Mutating a minibinder against the toxin CcdB

A phenylalanine on a helix of the target marks this binding site, with an arginine and an aspartate close by and a mostly nonpolar stretch of strand and loop alongside. The target is the toxin CcdB from Burkholderiales, and the binder is a helical protein of 94 residues. Every structure and outcome here is computed by prediction, and none is measured.

Target sequence: MARFDLYLNPNEDSRNSTPYVVDVQSDHVGSLPTRVVIPLRRSNLLGYTGAPSDLLPSFVIDGEDCFLDTPAMAAVPAGVLGKRIGSLGEFRGLIADARDRLFGGY

Starting binder sequence: SMRRVVRRIFGETLKKIKDPELIKLIKEAQEHVEKIIDVVENVKDKKEKRRLFEKHEKVVLELLAKMMKRAGNNKHIIFLVAFVIYALMKLSEQ

The two are predicted to dock like this:
């Protein structure tokens, strides 16, 4: 089961446009030295696209409107993630659906 | 089908990689992921299904670790690794 733990974006250079990442990796493969994350971008900085809301769901995080940039899903070294600052576990269905949409759903 | 998605994602990645050793790792990983799909589709005995799944999964995870060590800064590789981890999760739910 994935926990959907929320972290500050470890890349300080992009933190203004991309404040957070969410860990979407299942506990099934928790022994790898990597984590699978998806960046959360500020909606008002990147709101030029009419991208589908099921692929790029929106969330309010600490008063900020953000969207899940699902196509930017990536494996990162586990050691680059800092302290957990929250969880998107209540949105697990939306996040899981976005991943399924990204890969064409099977 | 998962097999169709696997073939599409691996195929698209291979078009973007020129490093022969990385190509070898990617092709080996695809072979074992497709073996896992065969196991999920064809093996009825629950104990044997789990045994075969875990056998191939171990190889896949070792190959993913090698890809990350060799090219963990390559955007196509880190996406492929994320995809394979997703695929293993989905297949394990069968």
């Amino acid at each position: 089961m994935a926990r959907f733990d929320l972290y500050l974006n470890p890349n300080e250079d992009s933190r203004n446009s991309t404040p957070y990442v969410v860990d979407v990796q299942s506990d099934h493969v928790g022994s790898l030295p990597t984590r699978v994350v998806i960046p959360l971008r500020r909606s008002n900085l990147l709101g030029y696209t009419g991208a589908p809301s099921d692929l790029l769901p929106s969330f309010v995080i600490d008063g900020e409107d953000c969207f899940l940039d699902t196509p930017a899903m990536a494996a990162v070294p586990a050691g680059v993630l800092g302290k957990r600052i929250g969880s998107l576990g209540e949105f697990r269905g939306l996040i899981a659906d976005a991943r399924d949409r990204l890969f064409g759903g099977y | 089908s998962m097999r169709r998605v696997v073939r599409r994602i691996f195929g698209e990645t291979l078009k973007k990689i020129k490093d022969p050793e990385l190509i070898k790792l990617i092709k080996e990983a695809q072979e074992h992921v497709e073996k896992i799909i065969d196991v999920v589709e064809n093996v009825k005995d629950k104990k044997e299904k789990r045994r075969l799944f875990e056998k191939h999964e171990k190889v896949v995870l070792e190959l993913l670790a090698k890809m990350m060590k060799r090219a963990g800064n390559n955007k196509h590789i880190i996406f492929l690794v994320a995809f394979v981890i997703y695929a293993l999760m989905k297949l394990s739910e069968q």

At the start, the binder's F79, F83 and Y86, in helix 4, and V5, in helix 1, surround that phenylalanine, the target's F103. Binder helix 3 reaches the target's H28, L32, T34 and A75. Each round mutates the best design so far and is judged against it.

Round 1. Against the target, the S1W/E57S form is predicted to perform far worse than the starting design. In helix 3, E57 hydrogen-bonds to the target's H28 and lies against it, whereas the short serine makes no lasting contact. The N-terminal tryptophan only grazes target F103 and G104. Binder R4 and I9 gain contacts with target Y106, but neither mutation is kept.

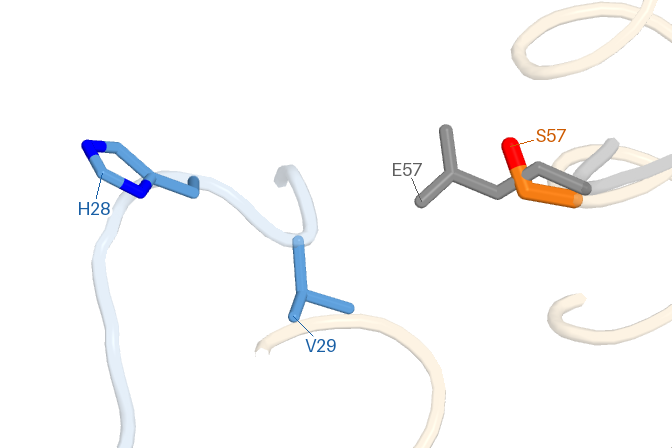
E57S near target H28 and V29, with the old side chain gray, the new one orange and target residues blue. Dashes in these pictures mark polar contacts in a single prediction; the text counts only contacts that most of the models share.

Round 2. The binder is altered by I9V/M89E, and its predicted grip on the target tightens. Position 9, in helix 1, has no stable contact before or after. In helix 4, E89 keeps methionine's contact with target S26 and adds salt bridges to target R3 and R99. This charge pairing is the likelier cause, though the mutations arrive together. Both carry forward.

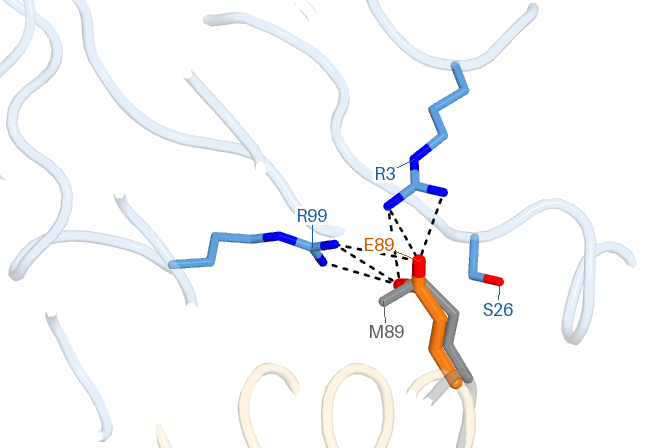
M89E with target R3, S26 and R99.

Round 3. For the V5Q/S92T variant, the predicted affinity declines sharply. Binder V5 now rests on the target's Y106, while glutamine merely brushes F103 and G104. Near the end of helix 4, T92 touches target H28 as serine does. Losing a nonpolar contact in helix 1 may be the cost, but the two effects are not separated.

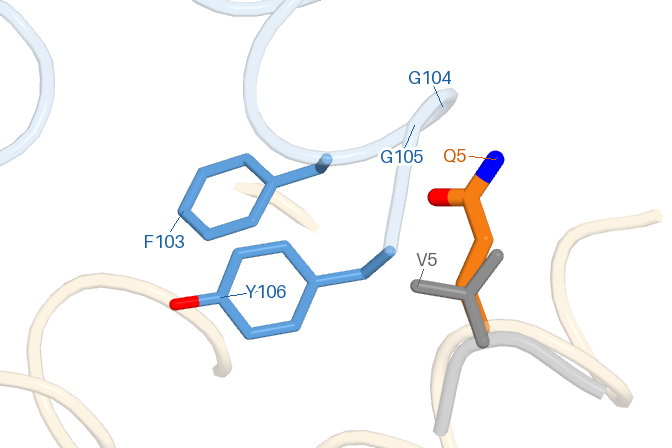
V5Q with target F103, G104, G105 and Y106.

Round 4. Introducing K16E into the binder raises its predicted affinity. Neither side chain at this helix 1 position holds a contact with the target, so the contacts do not explain the gain. The charge reversal could act indirectly, through overall charge or the helix itself. K16E joins the best design so far.

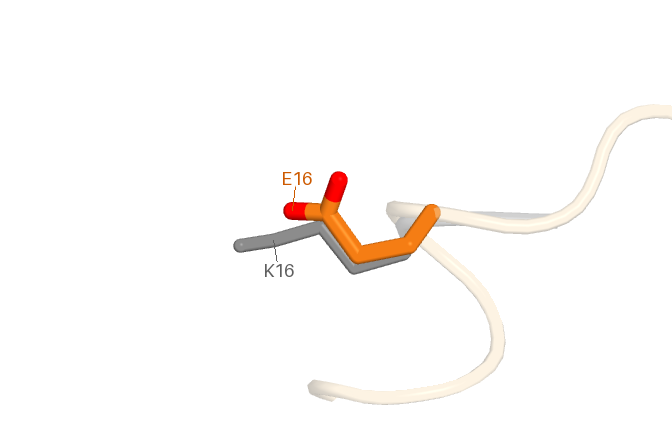
K16E, with no target residue near enough to be drawn.

Round 5. With K90E, the binder is expected to bind less avidly. K90, in helix 4, forms a salt bridge with the target's D100. Glutamate replaces that attraction with a like charge beside the aspartate, which probably explains the loss. The lysine stays.

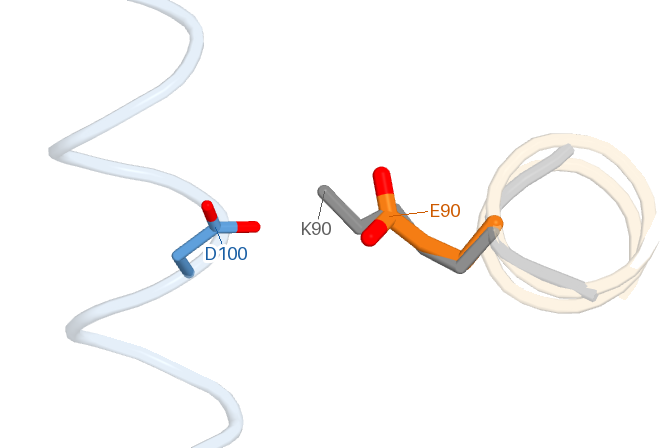
K90E with target D100.

Round 6. For binding to the target, I85L is predicted to be detrimental. In helix 4, I85 sits on the target's L32 and V36. Leucine keeps these contacts and also reaches V29, so contacts alone give no reason for the decline. Isoleucine's branching close to the backbone may fit this nonpolar patch better, and it is retained.

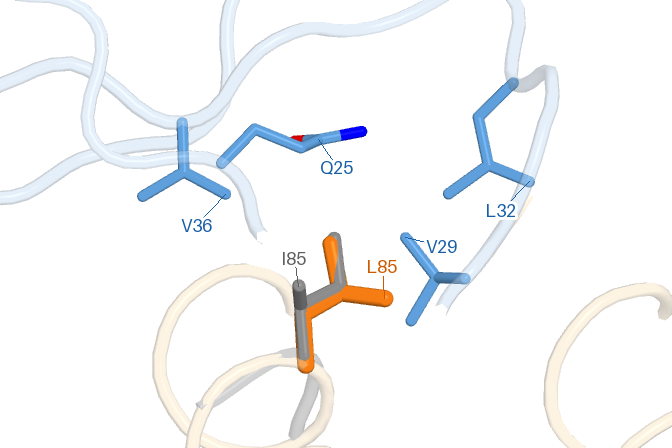
I85L with target Q25, V29, L32 and V36.

Round 7. The M68Q form performs far worse in the prediction than the best design so far. M68, in helix 3, lies across the target's strand residues T34 and A75, which glutamine hardly reaches. The backbone hydrogen bond between binder I78 and target A75 also disappears. A polar amide seems a poor substitute for methionine here, even at similar length.

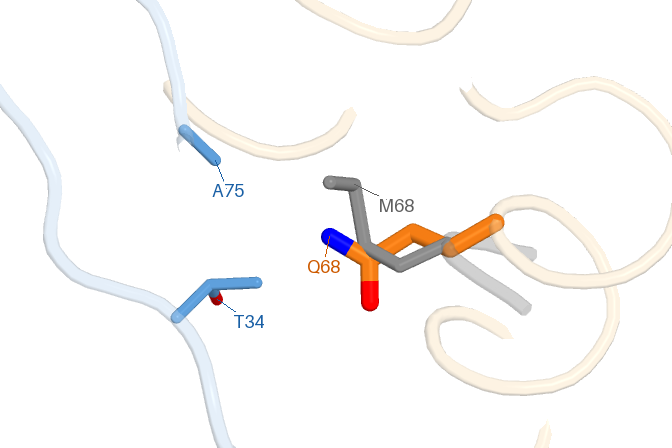
M68Q with target T34 and A75.

Round 8. When the binder is altered by E57Q/F79L, its modelled grip loosens greatly. Position 57 has only glancing contacts in either form, and L79 in helix 4 still meets target F103. The losses lie elsewhere: binder V5 leaves target Y106, M68 leaves T34, and I78 loses its backbone bond to A75. The binder may be seated differently, through either mutation.

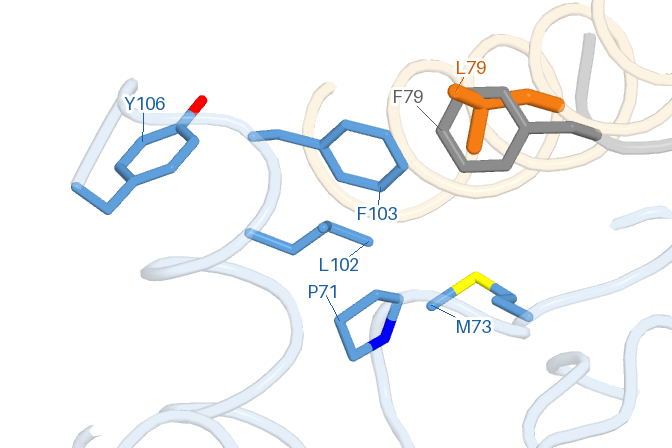
F79L with target P71, M73, L102, F103 and Y106.

Round 9. For the E57A/F83W variant, the computed affinity falls steeply. Beforehand, E57 just skims target V29, and F83 in helix 4 leans on target F103. The variant has no reliable placement on the target, so its contacts cannot be read. The larger tryptophan may crowd F103, though the alanine could also contribute.

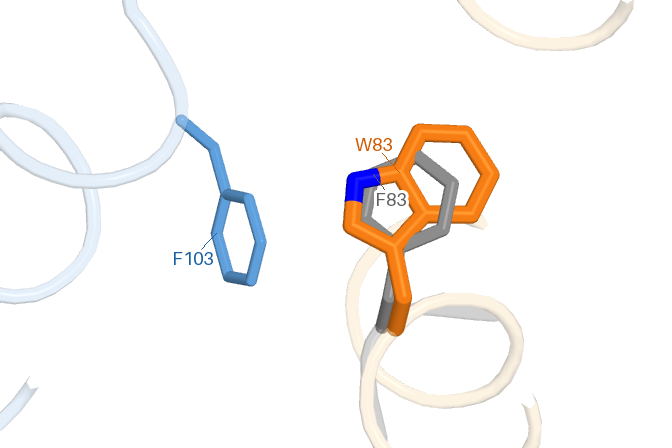
F83W with target F103.

Round 10. Introducing E57W/E89K greatly lowers the predicted affinity. No binding arrangement emerges with any confidence. Lysine replaces the glutamate that pairs with target R3 and R99, so repulsion is a plausible cause. The bulky tryptophan, replacing a light touch on target V29, may add to it.

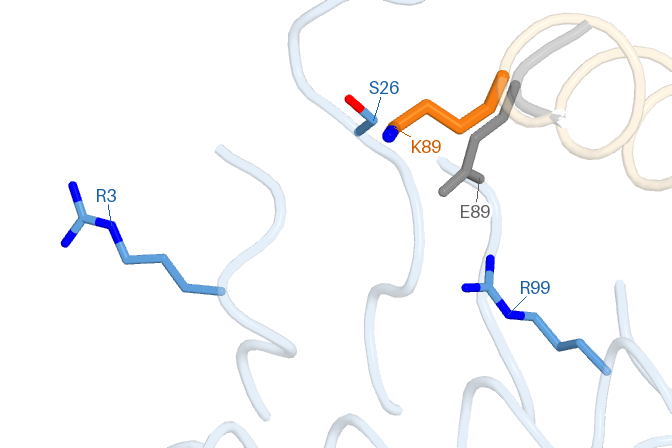
E89K with target R3, S26 and R99.

Round 11. With M68D, the binder is expected to bind far less avidly. The short, charged aspartate loses methionine's contact with target A75 and scarcely meets T34. Together with M68Q, this suggests that the strand surface favors a long nonpolar side chain.

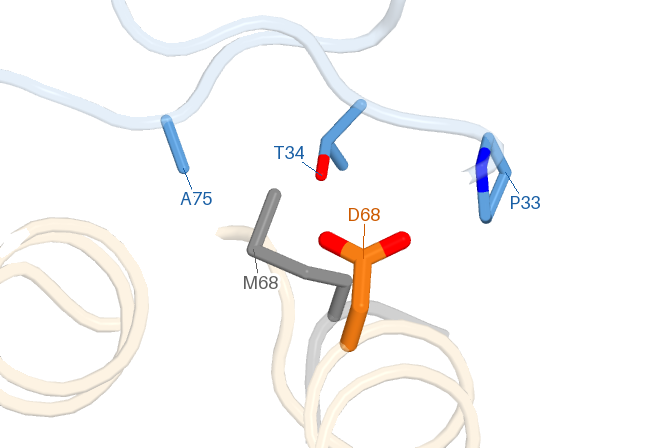
M68D with target P33, T34 and A75.

Round 12. For binding, F79L/A82L is predicted to be strongly detrimental. In the best design so far, F79 contacts target F103, and A82 in helix 4 nestles against target V36, M73 and A74. The variant cannot be placed with confidence. Leucine may be too big for the alanine's space, but F79L also appears in round 8's large loss, so the cause stays open.

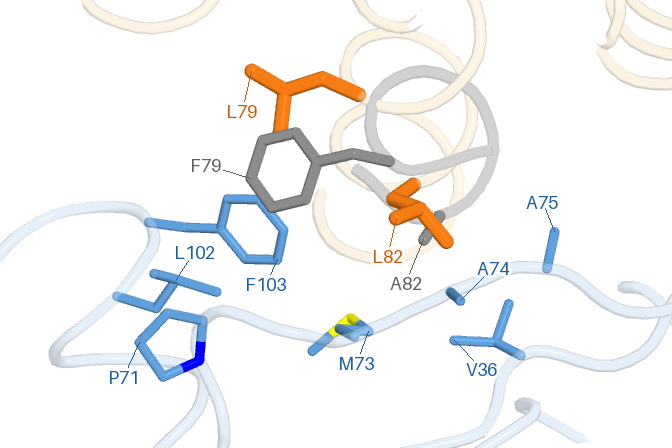
A82L and F79L with target V36, P71, M73, A74, A75, L102 and F103.

Round 13. Against the target, the E89Q form is predicted to perform far worse than the best design so far. Glutamine keeps the contact with target S26 and hydrogen-bonds to R3, but the salt bridges to R3 and R99 are gone. Since the shape hardly changes, this single mutation points to the negative charge as what matters.

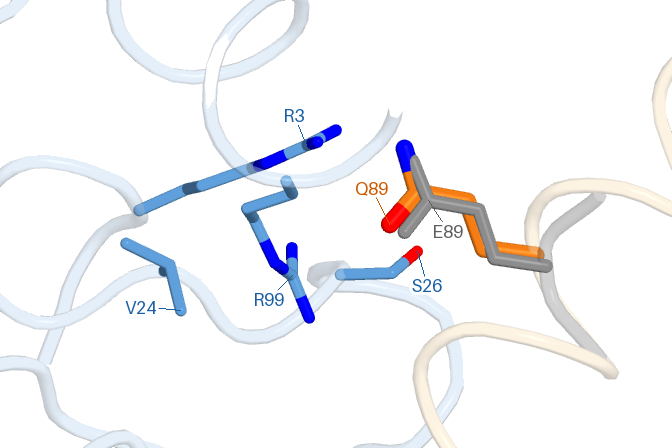
E89Q with target R3, V24, S26 and R99.

Round 14. The binder is altered by L61F/F83Y, and its predicted grip loosens. F61, in helix 3, covers target V29 and L32 just as leucine does, and Y83 stays on target F103. The unchanged partners leave the result unexplained, although both replacements are larger and might fit less comfortably.

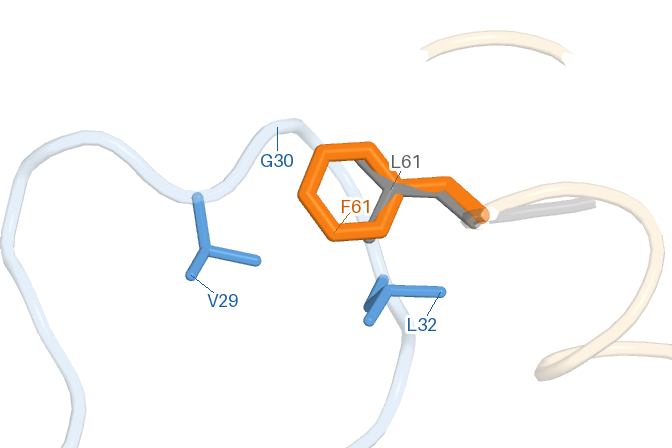
L61F with target V29, G30 and L32.

Round 15. For the V9A/E89Q variant, the predicted affinity drops heavily. V9, which by now touches target Y106, is shortened, and the charge facing target R3 and R99 is removed. No dependable model of the complex results. E89Q alone already brings a large loss, so little can be concluded about V9A.

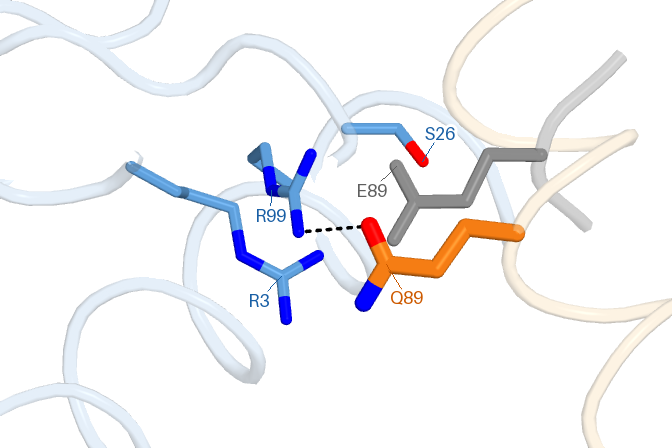
E89Q with target R3, S26 and R99.

Round 16. Introducing F83A/S92F raises the binder's computed affinity. The small A83 still contacts target F103. F92 lies against target H28, where serine by now has no persistent contact, and binder R4 settles onto target Y106. More room around F103, a ring against the histidine, or both could account for the gain. Both mutations carry forward.

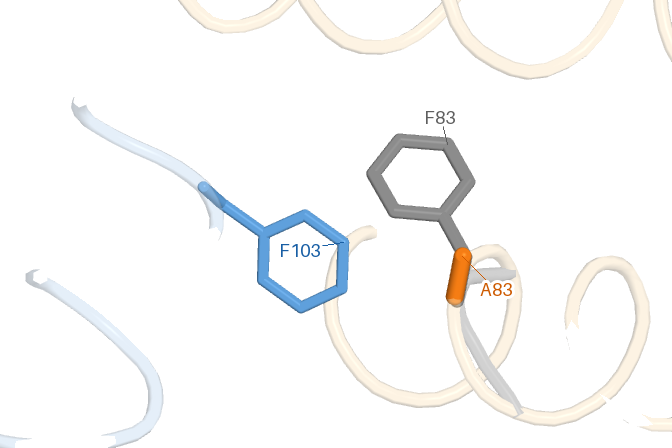
F83A with target F103.

Round 17. With Y86V, the binder is expected to bind much less avidly. Y86, in helix 4, packs against target R99 and F103 and hydrogen-bonds to D100. Valine keeps that packing and adds target M73, but cannot make the hydrogen bond. Binder F79 also shifts from F103 to M73, and R4 leaves target Y106. Tyrosine's reach and hydroxyl probably both help seat the helix.

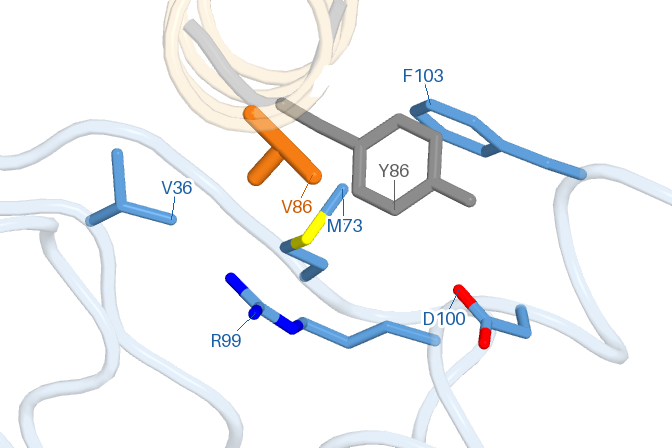
Y86V with target V36, M73, R99, D100 and F103.

Round 18. For binding to the target, A83F/F92T is predicted to be detrimental. The restored F83 contacts target F103 as alanine does, while T92 only brushes target H28. Binder R4, V5 and I85 lose their contacts with target Y106, F103 and V29, respectively. This supports keeping A83 and F92, again without separating their effects.

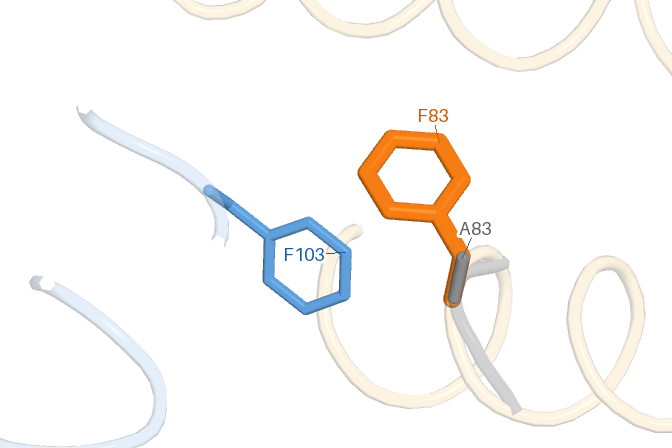
A83F with target F103.

The best design overall comes from round 16 and carries I9V/K16E/F83A/M89E/S92F. It is predicted to bind far better than the starting design, with a confidently modelled interface.

Final binder sequence: SMRRVVRRVFGETLKEIKDPELIKLIKEAQEHVEKIIDVVENVKDKKEKRRLFEKHEKVVLELLAKMMKRAGNNKHIIFLVAAVIYALEKLFEQ

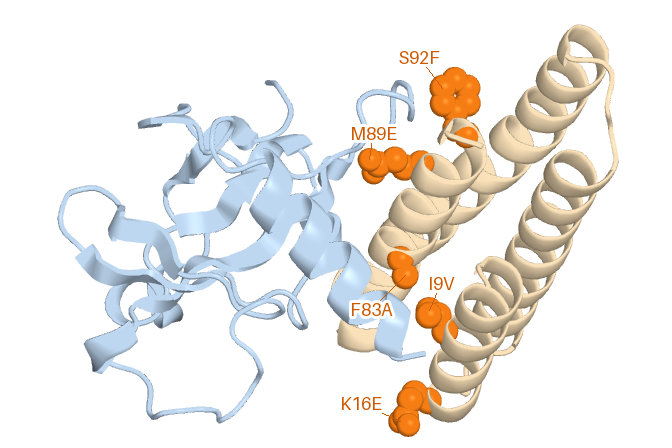
The whole final complex, with the target pale blue, the binder pale orange and the side chains that differ from the start as orange spheres.

The predictions favor a binder whose helix 4 supplies a nonpolar core with matched charges beside it. Single mutations give the clearest support: glutamate at 89 for target R3 and R99, lysine at 90 for D100, tyrosine at 86 for R99, D100 and F103, and isoleucine at 85 for L32 and V36. Helix 3 adds methionine at 68 for T34 and A75, next to the backbone bond from binder I78. Glutamate at 16 is also favored, without an evident contact.

Paired mutations give more tentative guidance. They favor small alanines at 82 and 83, F79 against target F103, L61 on target V29 and L32, and V5 near target F103 and Y106. They also favor E57 and an aromatic residue at 92 around target H28. The changes to avoid are polar side chains at 68, loss of the negative charge at 89, an acid at 90 and a short side chain at 86, and probably added bulk at 61, 82 or 83.